User: A tryptophan sits in a helix of this bacterial PilZ domain-containing protein, beside a histidine, and a nanobody is modelled against that site.

The target sequence is: MHFVKLRLRHNSIRMRLTRPEVEALASGTAVEESVAFGPGAEAVLAYGIECSDEASAADARFAGNRVVVSLPRTAAVHWAAGDEVSIEFTKMVGDGAELRVLIEKDFACLNPRRGEDEADMFPNPNAGTEC

The starting nanobody is: QVQLVESGGGLVQAGGSLRLSCAASGRTYLINSMGWFRQAPGKERDIVAAIQIADGNAYYADSVKGRFTISRDNAKNTVYLQMNSLKPEDTAVYYCNAKLGIFSGDKDRDSWGQGTQVTVSS

A model of the two together, with the target as the first chain:
């Protein structure tokens, strides 16, 4: 089951991982999804998250059609074992510009998300489902 | 939490050199970048240099480019600022800064050292 969710918005990355994916990450298994636009490798966008003992800090990279977030193993293990919902960091990518990165646990939705965004949304036929 | 301890400040003649050190301790795996800021009397605190811990990419303020070098030793959780060709206008309190990755709910994205005085005399 491939379920890593990726959102790209205004120089930010958000990834959401299910419980099995968080556990796999903490055990040292990279978690990755891909989107194929065609038959060649150059037509495939990959995105995912990994951790390692050699990583001194969280990072996010883009190379070879791959969006990769990397974490220190200690941070991934702490996150998987703890109650924190998310990890958040920034990376300098130019003169004063920052890439914002948010990694979240993906909890089942029980109610629609509340806030200003609901004012601009189409009605939800399944009202009461949390997202 | 992350604690930062600066060292290496002092009095030096114009044209001289100093090397500042900043050692991080605590939950250092939360640090994504470290850097140095300085504040002269009556002035705002300004960035001097910063370094990304993951890849070593560094930033310098225009006023120090070519004279100051920031470097890191990830094994020791320490960053250094080598200050060469010092000028009287470099006189300030120098503060170490660490930008942190935050688990959900934490509000503080920065950690700061206590500051170390650098005085450049003519």

How do they meet?

Model: Every structure and outcome here is a computer prediction, not a measurement. Numbering runs sequentially along each chain, not by an antibody scheme. The nanobody's CDR3 reaches that tryptophan, Trp79, and pairs backbones with a target strand at Ser86 and Glu88. CDR1 rests against the helix, while CDR2 spans the target's Ser56 to Asp59 and Met92. Each candidate is compared with the parent, the best design so far.

User: What does Gly101 to Lys do in CDR3?

Model: The modelled interface deteriorates. Gly101 only grazes the target's Glu88 and Phe89, and with lysine no reliable pose emerges. A charge may be unwelcome near the nonpolar target side chains there.

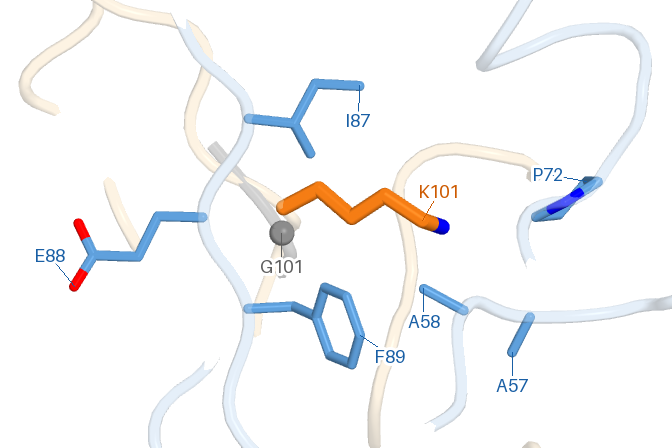
Gly101 to Lys near target Ile87, Glu88 and Phe89, with the old side chain gray, the new one orange and target residues blue. Dashes in these pictures mark polar contacts in a single prediction; the description keeps to bonds found in a majority of the models.

User: And Ala54 to Lys, in CDR2?

Model: It deteriorates sharply. Ala54 sits against the target's Asp59, which lysine could in principle pair with, yet the binding mode becomes uncertain. Space may be too tight.

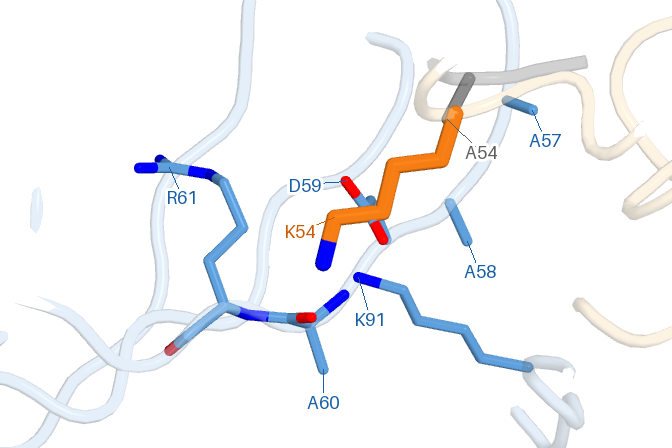
Ala54 to Lys, overlaid on the parent's pose, near target Asp59 and Arg61.

User: What about Asp55 to Lys, next door?

Model: Again the modelled interface deteriorates badly. Asp55 lies near the target's like-charged Asp59, but reversing the charge leaves no dependable pose. The target's Arg61 and Lys91 are also nearby and could repel a lysine.

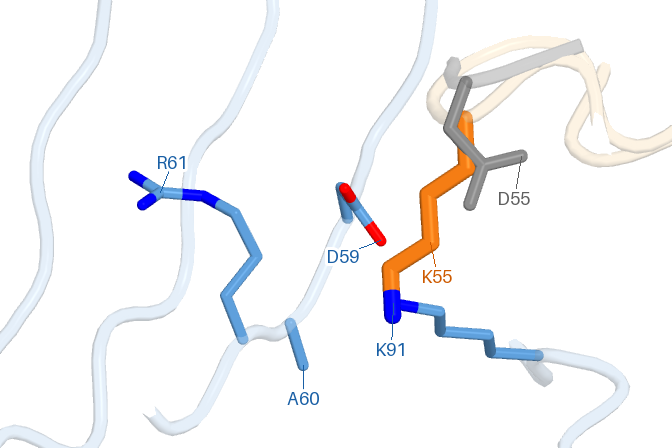
Asp55 to Lys, overlaid on the parent's pose, near target Asp59, Arg61 and Lys91.

User: Suppose Ile53 to Met comes with Asp55 to Glu, both in CDR2?

Model: The deterioration is large. Ile53 lies against the target's Ser56 and Ala57. Methionine stays nonpolar and glutamate stays negative, but both are longer, and the model cannot settle the complex. Either could be responsible.

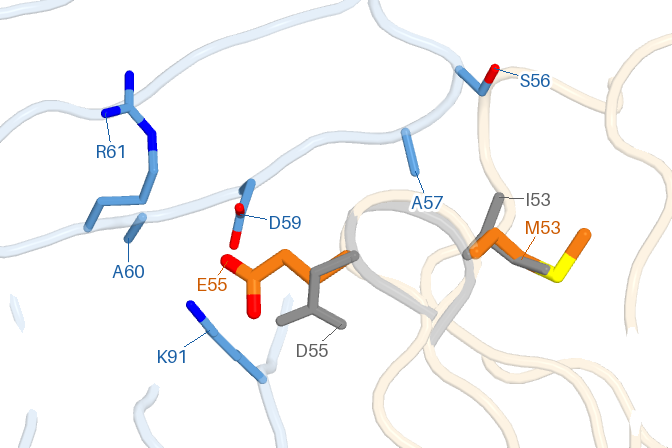
Ile53 to Met and Asp55 to Glu, overlaid on the parent's pose, near target Ser56, Ala57 and Asp59.

User: How does Gln52 to Phe fare in that loop?

Model: The modelled interface deteriorates greatly. Gln52 touches the target's Met92 and hydrogen-bonds to its backbone. Phenylalanine's ring cannot make that bond, and no trustworthy pose remains.

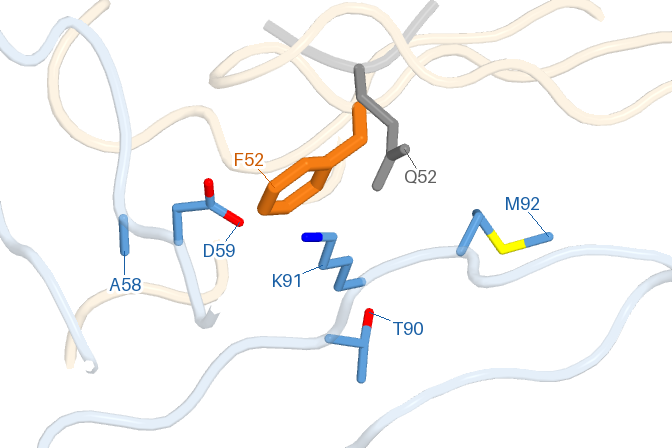
Gln52 to Phe beside target Lys91 and Met92.

User: And Gln52 to Tyr?

Model: This too brings a steep deterioration, with the pose unresolved. Tyrosine can donate a hydrogen bond, but its hydroxyl, at the tip of a rigid ring, probably cannot stand in for the amide at the target's Met92.

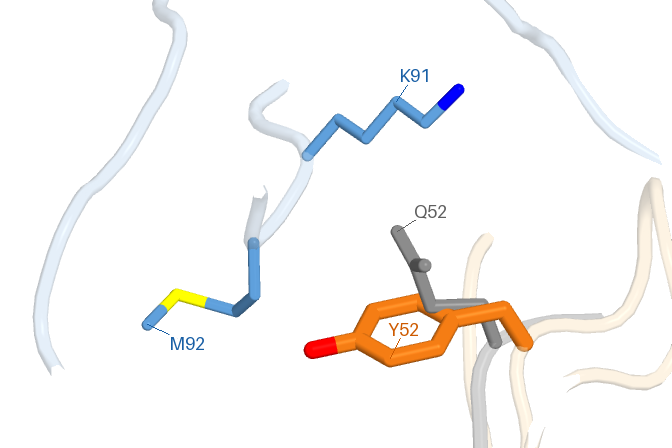
Gln52 to Tyr beside target Lys91 and Met92.

User: What follows from Ala54 to Leu in CDR2 with Gly101 to Asn in CDR3?

Model: The modelled interface deteriorates heavily, and the nanobody's placement is doubtful. Leucine may crowd the target's Asp59, where alanine fits, or asparagine may be too polar near its Phe89. The pair cannot tell us which.

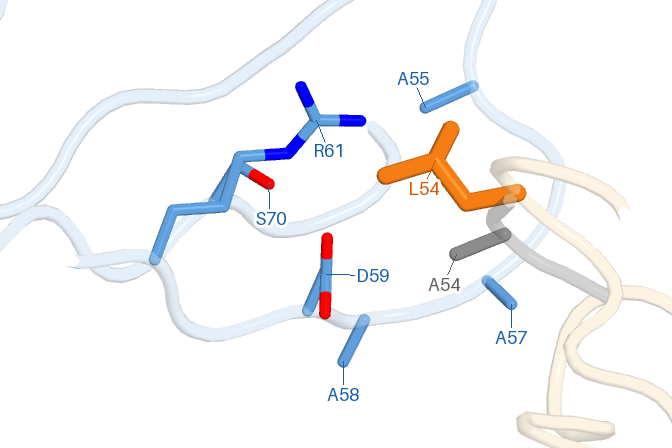
Ala54 to Leu near target Ala57, Asp59 and Arg61.

User: What does Arg27 to Leu do in CDR1?

Model: The modelled interface is essentially unchanged. Arg27 just brushes the target's His78, and leucine makes no lasting contact. Elsewhere, Ala54 gains the target's Ala57, while Tyr29 loses its Thr74 and Ser104 loses its Val85. The starting design remains the parent.

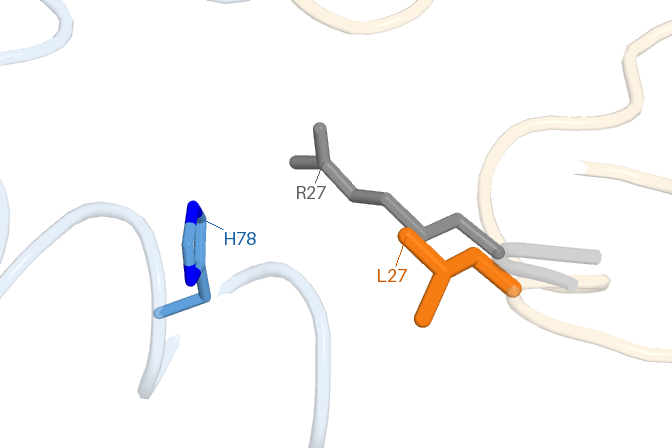
Arg27 to Leu near target His78.

User: And Tyr29 to Leu, further along CDR1?

Model: A major deterioration follows. Tyr29 lies over the target's Pro72, Thr74 and Ala75, whereas the leucine candidate has no convincing pose. A flat ring plausibly covers this patch better than a branched chain.

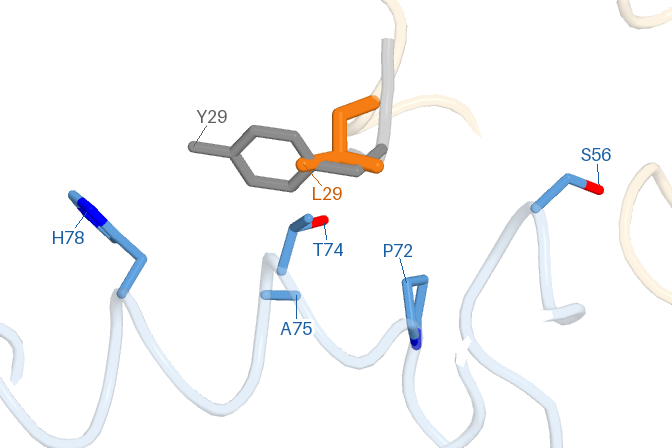
Tyr29 to Leu near target Pro72, Thr74 and Ala75.

User: What if Tyr29 to Ala joins Asp55 to Ile?

Model: The modelled interface deteriorates severely, with no secure placement. Alanine removes the ring from the target's helix, and isoleucine puts a nonpolar group among its charged residues. Their separate effects are unknown.

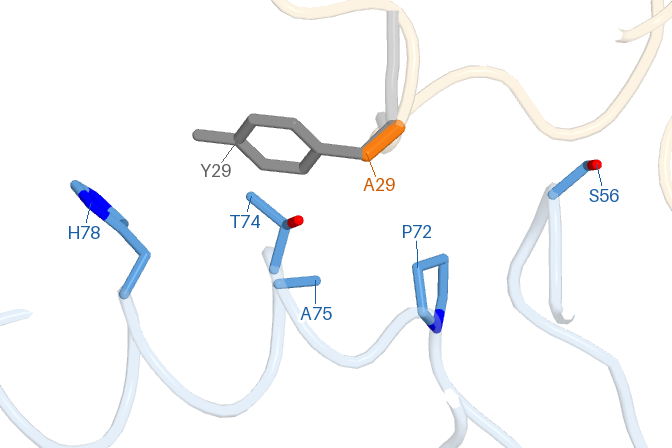
Tyr29 to Ala, overlaid on the parent's pose, near target Pro72, Thr74 and Ala75.

User: What happens with Gln52 to Asn in CDR2?

Model: The modelled interface improves greatly, and this candidate becomes the parent. Asparagine keeps both the backbone hydrogen bond and the packing at the target's Met92. The nanobody's Ala50 now meets Met92 too, and Asn32 meets the target's Phe89, though Ser104 stops packing against Val85. An amide one carbon shorter may let the surfaces settle closer.

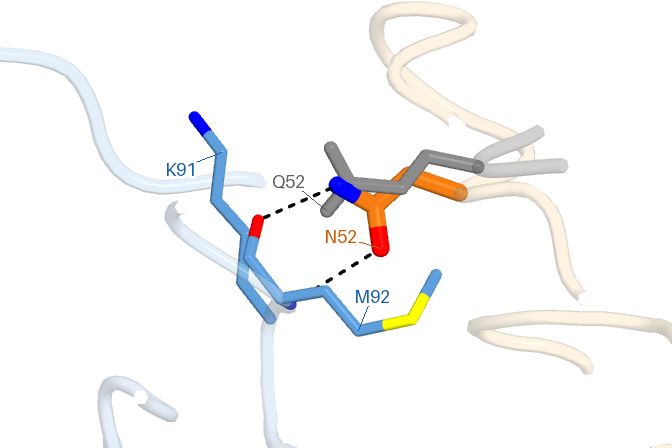
Gln52 to Asn beside target Lys91 and Met92.

User: On that parent, what about Asn32 to Gln in CDR1 with Gly101 to Leu in CDR3?

Model: The modelled interface improves, so both mutations join Asn52 in the parent. Gln32 keeps asparagine's contact with the target's Phe89 and also reaches Ala58, hydrogen-bonding to its backbone. Leu101 nestles against the target's Ile87, offering nonpolar surface that glycine lacks. Ser104 adds packing and a hydrogen bond at the target's Ser86. Neither mutation can be credited alone.

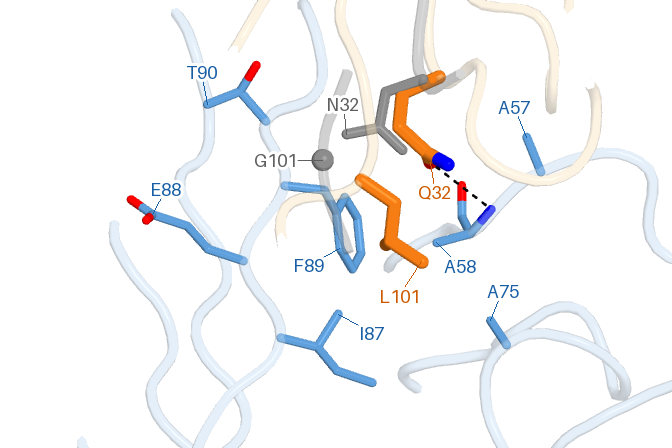
Asn32 to Gln and Gly101 to Leu near target Ala58, Ile87 and Phe89.

User: How does Asp55 to Met fare?

Model: It makes the modelled interface deteriorate markedly. In this parent, Asp55 forms a salt bridge with the target's Lys91. Methionine still touches Lys91 but has no charge, and losing that attraction seems to outweigh any relief from the target's Asp59.

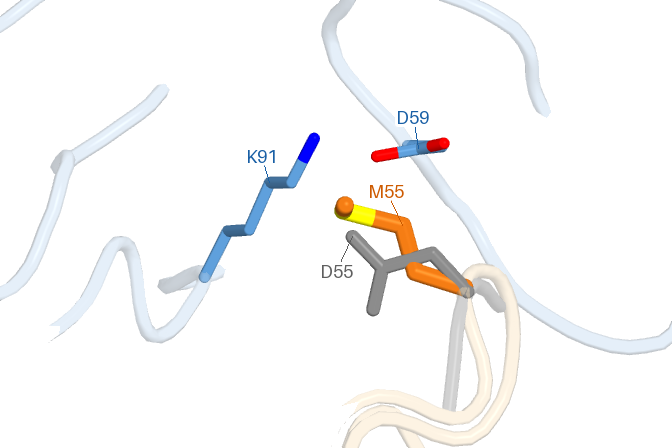
Asp55 to Met near target Asp59 and Lys91.

User: And Asn52 to Val in CDR2 with Phe103 to His in CDR3?

Model: The deterioration is substantial, and the pose becomes unreliable. Valine cannot supply the side-chain hydrogen bond to the target's Met92. Histidine is smaller and more polar than Phe103, which fits among the target's Ala75, His78, Trp79, Glu84 and Ile87. Either loss might suffice.

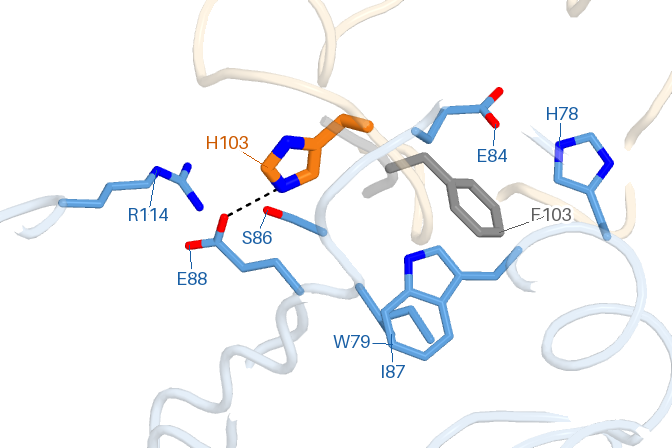
Phe103 to His near target His78, Trp79, Glu84 and Ile87.

User: What does Leu100 to Lys do in CDR3?

Model: The modelled interface holds about steady, and the parent stays. Both side chains only skim the target's Glu88, and lysine forms no salt bridge with it.

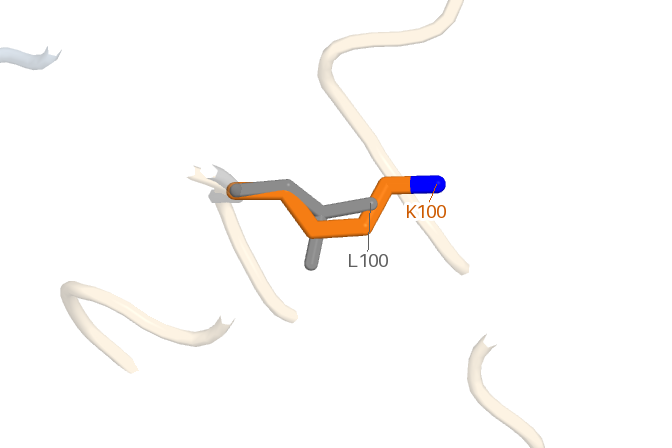
Leu100 to Lys, with no target residue near enough to draw.

User: Which design comes out best, and what does this target want?

Model: The best carries Asn32 to Gln, Gln52 to Asn and Gly101 to Leu. Its modelled interface is confident and greatly improved over the start.

Its sequence is: QVQLVESGGGLVQAGGSLRLSCAASGRTYLIQSMGWFRQAPGKERDIVAAINIADGNAYYADSVKGRFTISRDNAKNTVYLQMNSLKPEDTAVYYCNAKLLIFSGDKDRDSWGQGTQVTVSS

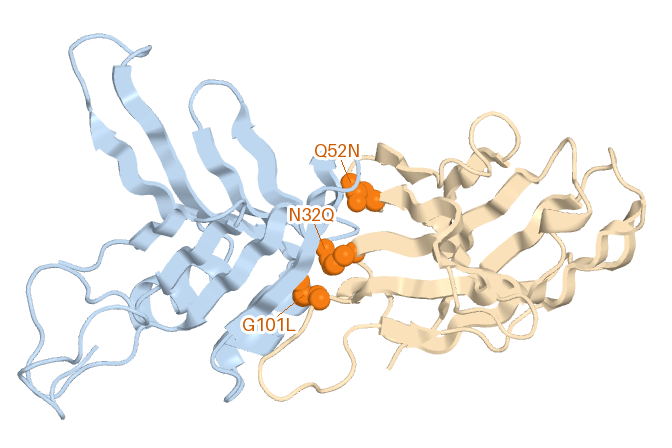
The final complex, target pale blue and nanobody pale orange, with mutated side chains as orange spheres.

The predictions favor a short amide at nanobody position 52, bonding to the target's Met92 backbone, and aspartate at 55, pairing with its Lys91. They favor tyrosine at 29 against the target's helix and a small residue at 54. Gln32 reaching the target's Ala58 and Leu101 against its Ile87 are supported as a pair.

In CDR3, Phe103 occupies the site at the target's Trp79, Ile102 and Ser104 pair backbones with its Glu88 and Ser86, and Arg109 forms a salt bridge with Glu88. These look worth keeping, though none is varied alone. Positions 27 and 100 tolerate the mutations tried. The predictions argue against aromatic rings at 52, leucine at 29, removing the acid at 55, and lysine at 54 or 101, even with a target acid close by.